Interviewer: Which surface does the binder cover? The target is a hydrogenase maturation protease from Deinococci: MKDARSLLVLGVGNVFYGDEGAGVHLVHYLRQKFAFPEGVEIVDGGTLGWQLLNLIAEYDHVILVDAVCAPPGKVYRFDRDSIPDEIGYGKLSSHEWEVPDLLSAMDLYGDLPEVTCVAIGVRPLEFESGEIGVALTDTVRERMPALATVVVQEIERLGVALSDLRPELAADERFSAEEIVLTHA

The starting minibinder is: MELTFEHEGKLIEAIAFYDDPDDPDSVTVQAFVIDDKDGTARIKSPASASVDSMDEDLIKAAAIEALAQ

Folding the sequences together gives this model.
Amino acid sequence: MKDARSLLVLGVGNVFYGDEGAGVHLVHYLRQKFAFPEGVEIVDGGTLGWQLLNLIAEYDHVILVDAVCAPPGKVYRFDRDSIPDEIGYGKLSSHEWEVPDLLSAMDLYGDLPEVTCVAIGVRPLEFESGEIGVALTDTVRERMPALATVVVQEIERLGVALSDLRPELAADERFSAEEIVLTHA
Amino acid sequence: MELTFEHEGKLIEAIAFYDDPDDPDSVTVQAFVIDDKDGTARIKSPASASVDSMDEDLIKAAAIEALAQ
């Protein structure tokens, strides 16, 4: 049915809310920087919720790339078993979306792929923040190469070889909202 | 407020933030036990708590208590 190397790298977050878009920025970087073999997909999931269920269910392995409410700029890794049950990931993630509920529902039905989350810490938006838009804060942007390193390590741990098409491209490259929207279209 | 500290041999990281800019007495604390293998921080046992001020000692104590659950 599927190849044994079935891998989805799924970036999630809201690119219009500053650092909450870090996961989406990272997958756009990966798609520009690397060639990926057959059976490996790099997907900008945005803030899609239940629409991702069918996509996720098609893969043996999922790397979820996200922003979490944790000390800004630090890179974290956690496996599916470490994600708290009822309200855990929903409070952990820096943005409101339904992936934690989705993963919980899939776990109840016993058909969950292997999921590893790789995330970067971000400060939650506050009314006094004023940090709204596509641009990442300098603290998070400067740490995007560290996030990329961990995601690439996880991809390689799963036996996937990457071809670097753009050695000069750095993960902290600034993308405009226009550039990200065009790649969604 | 961001904190990193050890408690009973566990590395703990926490972030504290106001729930509402108009209510300084409503603070959420999100805390994690960290397993730092190969230089990559792995989140284990995340927990949340509430405190009534942005006070480092209260936040640390709340993090420790929440993680003990």

Designer: It covers the target strand from Lys74 to Phe78, the loop from Ala70 to Pro72, and a nearby patch around Arg123 and Pro124. All structures and effects here come from comparing computer predictions, not from measurements.

Interviewer: The first trial pairs Q30H with A41F. What do those binder residues touch?

Designer: Gln30 hydrogen-bonds to the backbone of target Cys69, while Ala41 rests on target Tyr76 and pairs its backbone with Arg77. The variant ranks far worse, with no reliable placement. A phenyl ring may crowd the paired strands, though the histidine could also contribute.

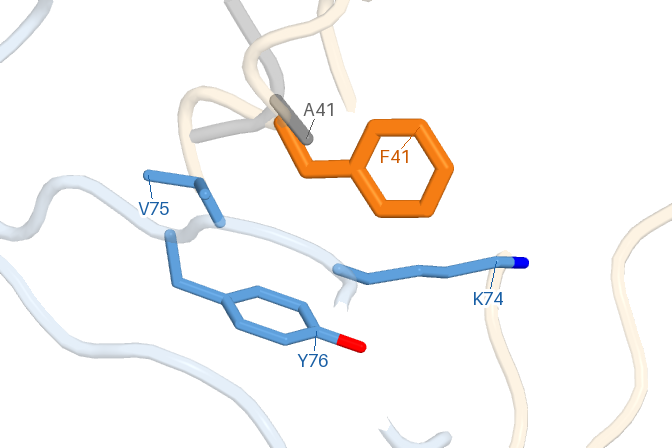
A41F is shown near target Lys74, Val75 and Tyr76, with the old side chain gray, the new one orange and target residues blue. Each close-up shows one of several predicted models, with close polar atoms joined by dashes; some don't hold up in repeat predictions, and the text doesn't count them.

Interviewer: What about V33E, R42E and S45K?

Designer: Val33 and Ser45 make no lasting contact, and Arg42 lies against target Arg77, positive beside positive. Together the substitutions are predicted to improve binding, giving us the current lead. Glu42 forms a salt bridge with Arg77, and binder Ala41 adds backbone pairing with target Val75. Replacing repulsion with attraction is the likeliest reason, although the trial doesn't isolate it.

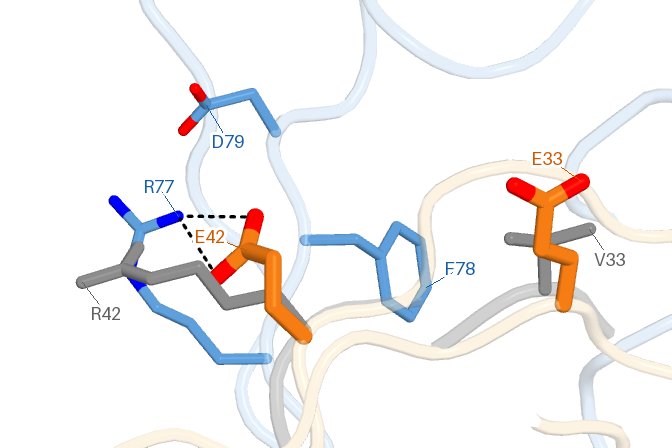
R42E and V33E are shown with target Arg77, Phe78 and Asp79.

Interviewer: And F32E with E42Q?

Designer: Phe32 sits against target Ala70 and Leu92, and Glu42 has its bridge to Arg77. This design is predicted to bind far worse, and its position is uncertain. Putting a charge on a nonpolar patch and neutralizing the bridge could both be costly.

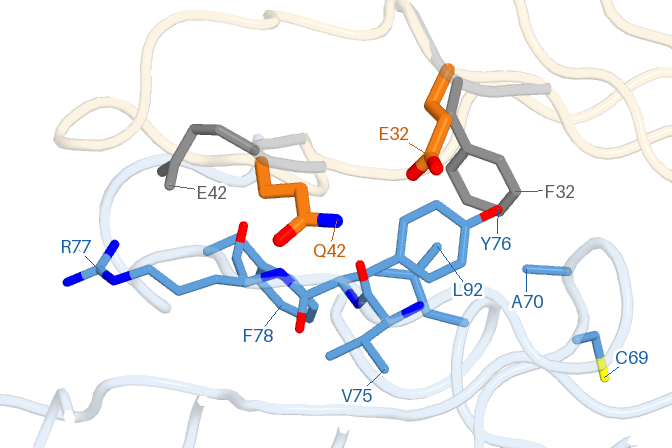
F32E and E42Q, overlaid on the earlier pose, appear near target Ala70, Arg77 and Leu92.

Interviewer: How do E2L, E42Y and I43L fare?

Designer: Glu2 lies on target Pro71 and Pro72 and bridges to Arg123. Glu42 pairs with target Arg77, whose backbone bonds to Ile43, and Ile43 also contacts Tyr76 and Phe78. The combination ranks far worse, without a trustworthy complex. Losing the acidic partners of the target's arginines may explain it, but leucine's shape could matter too.

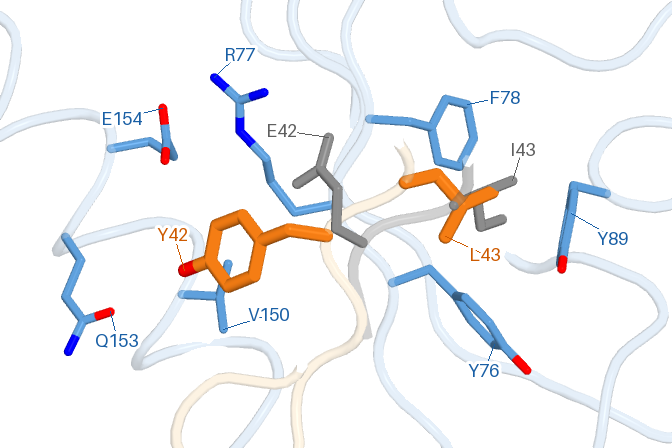
I43L and E42Y are shown with target Tyr76, Arg77 and Phe78.

Interviewer: What does A41V do alone?

Designer: In the current lead, Ala41 fits against target Lys74 and Tyr76, its backbone bonded to Val75 and Arg77. Valine is predicted to impair binding severely, and no dependable pose emerges. Since the phenylalanine variant also fared badly, I infer there is little room beyond a methyl group.

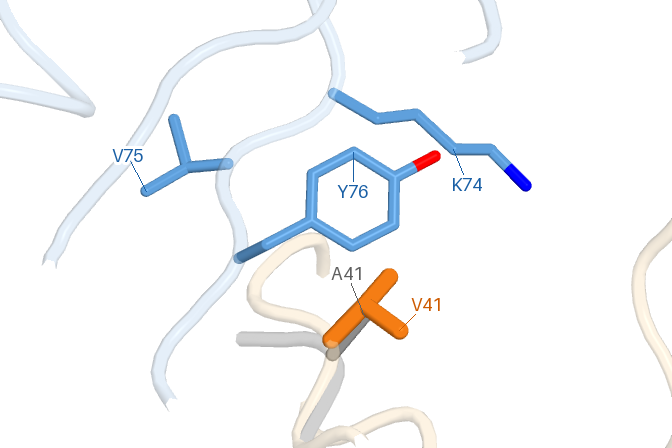
A41V is shown beside target Lys74, Val75 and Tyr76.

Interviewer: Take E13Q, P21E and Q30R.

Designer: Glu13 has a salt bridge to target Lys74 and a hydrogen bond to Tyr76. Pro21 rests on target Phe127, and Gln30 now bonds to the backbone of Lys91. The variant ranks worse. Gln13 keeps only the Tyr76 bond, Glu21 hardly reaches Phe127, and Arg30 just grazes Cys69. Contacts thin out at every changed site, so the cause is unresolved.

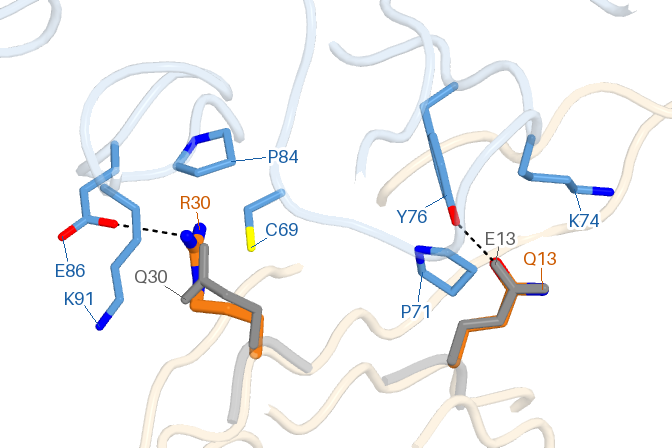
E13Q and Q30R are shown with target Cys69, Lys74, Tyr76 and Lys91.

Interviewer: What happens with F17M and E42V?

Designer: Phe17 starts against target Pro124, and Glu42 against Arg77. The pair is predicted to bind far worse. The binder shifts, Met17 meets target Lys91, and Val42 scarcely reaches Arg77. Binder Phe32 also leaves target Ala70. The missing salt bridge may have helped hold the binder in place.

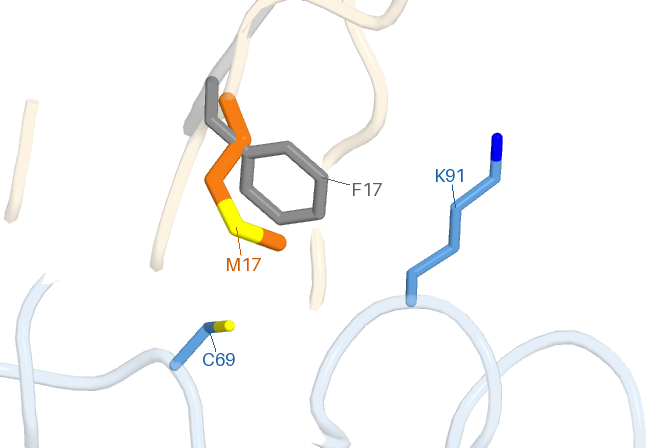
F17M appears near target Cys69 and Lys91, with the old binder overlaid on the new pose.

Interviewer: And A14M with I34Y?

Designer: Ala14 only brushes target Pro71, as Ile34 does Lys74. This trial ranks far worse. Met14 remains marginal, Tyr34 finds no stable partner, and binder Glu2 loses target Pro71, though contacts form elsewhere. Those changes don't explain so large a drop.

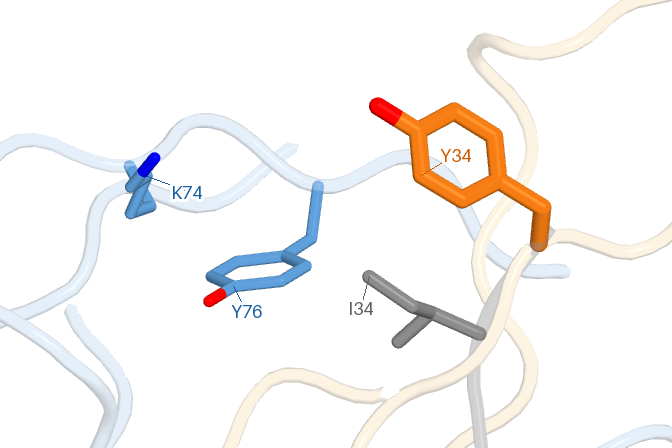
I34Y is shown with target Lys74 and Tyr76.

Interviewer: What about Y18P and P46V?

Designer: Tyr18 skims target Glu126, and Pro46 nestles against Ile83 and Pro84. The substitutions are predicted to impair binding. Pro18 reaches target Phe127, and Val46 contacts Leu92 instead. Proline lacks a backbone amide hydrogen, so it may disturb the binder's strand at position 18.

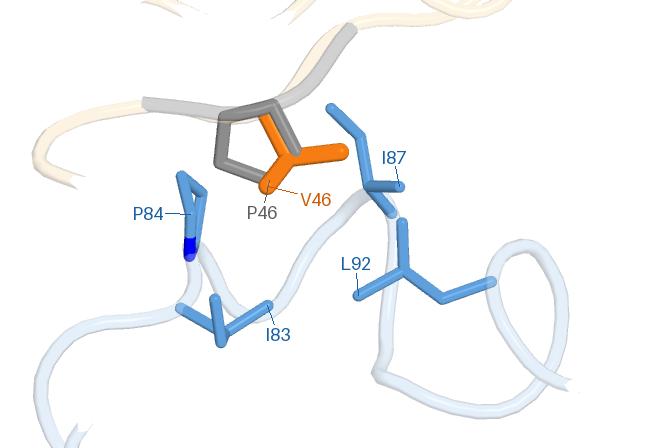
P46V is shown among target Ile83, Pro84, Ile87 and Leu92.

Interviewer: Suppose P46V comes with T40S.

Designer: Thr40 touches target Val150, and Pro46 again starts on Ile83 and Pro84. The result ranks worse than the current lead. Ser40 keeps Val150, while Val46 meets target Ile87 and Leu92. Both valine variants give up proline's original partners, suggesting that its ring suits this spot, though neither tests that alone.

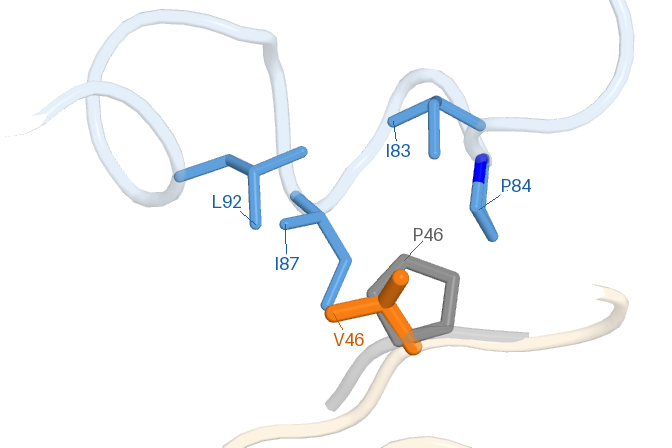
P46V is drawn with target Ile83, Pro84, Ile87 and Leu92.

Interviewer: How about I15Y, Y18P and E42R?

Designer: Ile15 covers target Ala70 and Pro71, Tyr18 grazes Glu126, and Glu42 bridges to Arg77. Predicted binding is worse. Tyr15 adds target Cys69, Pro18 meets Phe127, and Arg42 bridges to Asp79 and Glu154. However, Arg42 again sits near the target's positive Arg77, and binder Glu2 loses its bridge to Arg123. These costs may outweigh the gains.

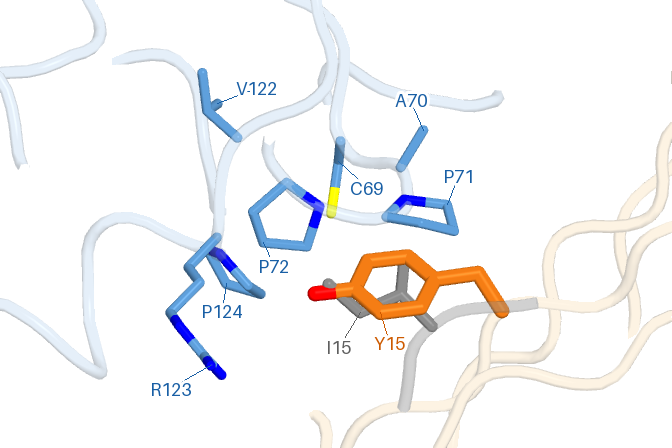
I15Y is shown with target Cys69, Ala70, Pro71 and Arg123.

Interviewer: What does I43V do by itself?

Designer: Ile43 lies against target Tyr76 and Phe78, its backbone paired with Arg77. The valine version ranks better and becomes the current lead. Val43 keeps those contacts and adds a backbone hydrogen bond to target Ser82. Binder Phe32 gains target Val68 and Tyr76, and binder Ile15 gains Arg123. Valine retains the branching that suits a strand, and its smaller size probably lets the surfaces settle closer.

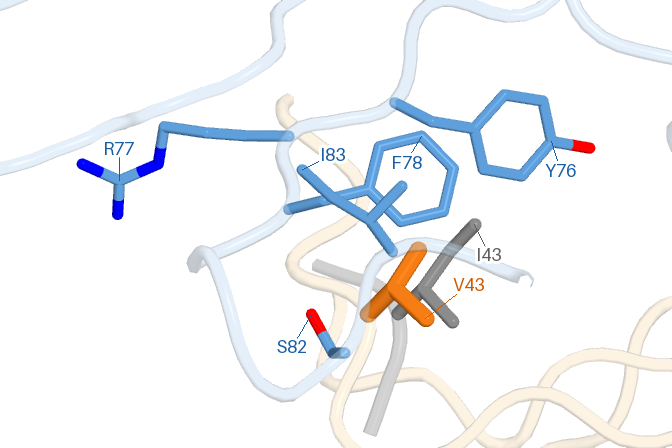
I43V is shown with target Tyr76, Arg77, Phe78 and Ser82.

Interviewer: And E2R with Y18L?

Designer: Glu2 rests on target Pro71 and Pro72 and pairs with Arg123, whereas Tyr18 only brushes Glu126 and Phe127. The variant is predicted to bind far worse and cannot be placed with confidence. Repulsion between the new arginine and target Arg123 is plausible, though Y18L may contribute.

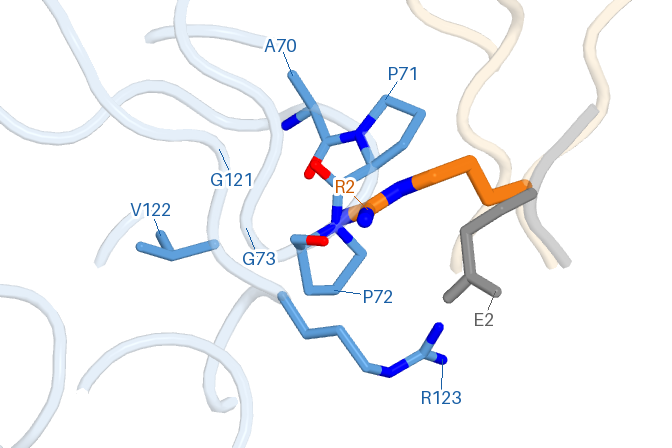
E2R, overlaid on the earlier pose, appears near target Pro71, Pro72 and Arg123.

Interviewer: What comes of E13S and F17L?

Designer: Glu13 bridges to target Lys74 and hydrogen-bonds to Tyr76, and Phe17 now touches Cys69, Lys91 and Pro124. The pair is predicted to improve binding, so it becomes the current lead. Ser13 keeps the Tyr76 bond, Leu17 lies on target Arg123 and Pro124, and binder Ala41 gains contact with Lys74. Smaller side chains may fit better here, but the credit can't be divided. Position 13's salt bridge appears dispensable, so its loss needn't explain the E13Q trial.

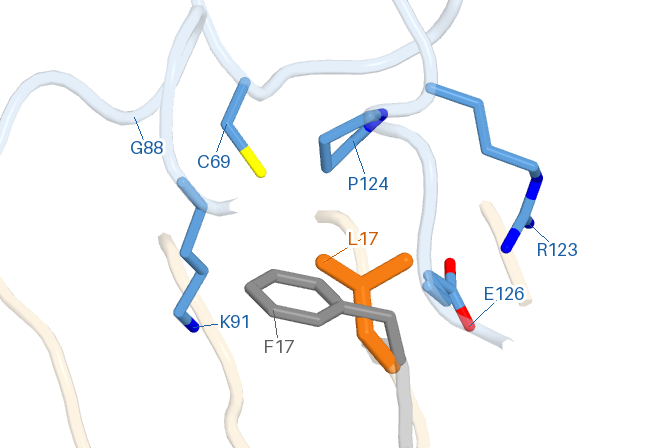
F17L is shown with target Cys69, Lys91, Arg123 and Pro124.

Interviewer: What about M1Q, E2R and F32V?

Designer: Met1 grazes target Arg123, and Glu2 bridges to it. Phe32 by now spans target Val68, Ala70, Tyr76, Phe78 and Pro84. This variant ranks far worse, with no credible pose. The charge reversal may again repel Arg123, and valine is probably too small to cover that patch.

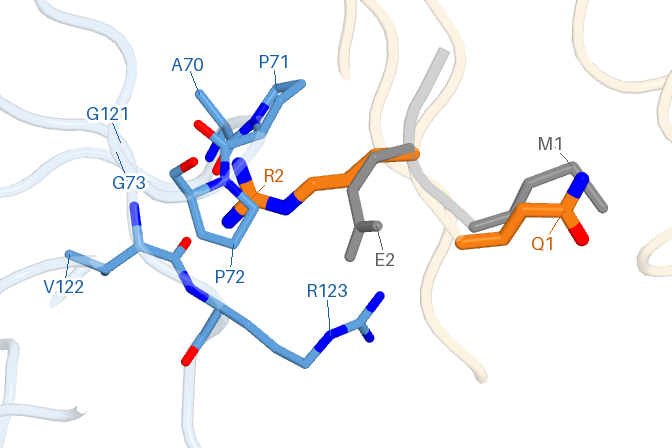
E2R and M1Q, overlaid on the earlier pose, appear near target Pro71, Pro72 and Arg123.

Interviewer: Which design ranks best overall?

Designer: The one carrying E13S, F17L, V33E, R42E, I43V and S45K. It ranks far better than the start, and its interface is confidently predicted: MELTFEHEGKLISAIALYDDPDDPDSVTVQAFEIDDKDGTAEVKKPASASVDSMDEDLIKAAAIEALAQ

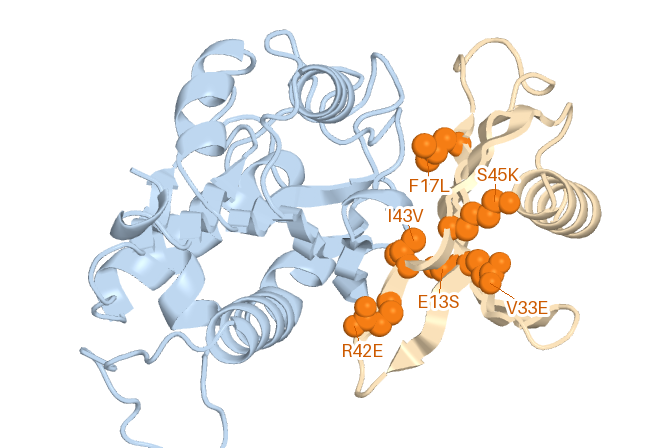
The final complex shows the target in pale blue, the binder in pale orange and side chains that differ from the start as orange spheres.

Interviewer: So what does this target want from a binder?

Designer: The predictions favor a strand that pairs with the backbone of target Val75 and Arg77, with a small Ala41, an acidic Glu42 facing Arg77, and a compact Val43 against Tyr76 and Phe78. Alongside it, they favor aromatic Phe32 on the nonpolar patch and acidic Glu2 opposite target Arg123. Nonpolar Ile15 and Leu17 cover the target's loops, small polar Ser13 bonds to Tyr76, and Pro46 rests on Pro84.

They disfavor bulk at binder position 41 and, less certainly because those substitutions came in groups, removing the acids at 2 and 42, replacing Phe32 or Pro46, and putting proline at 18.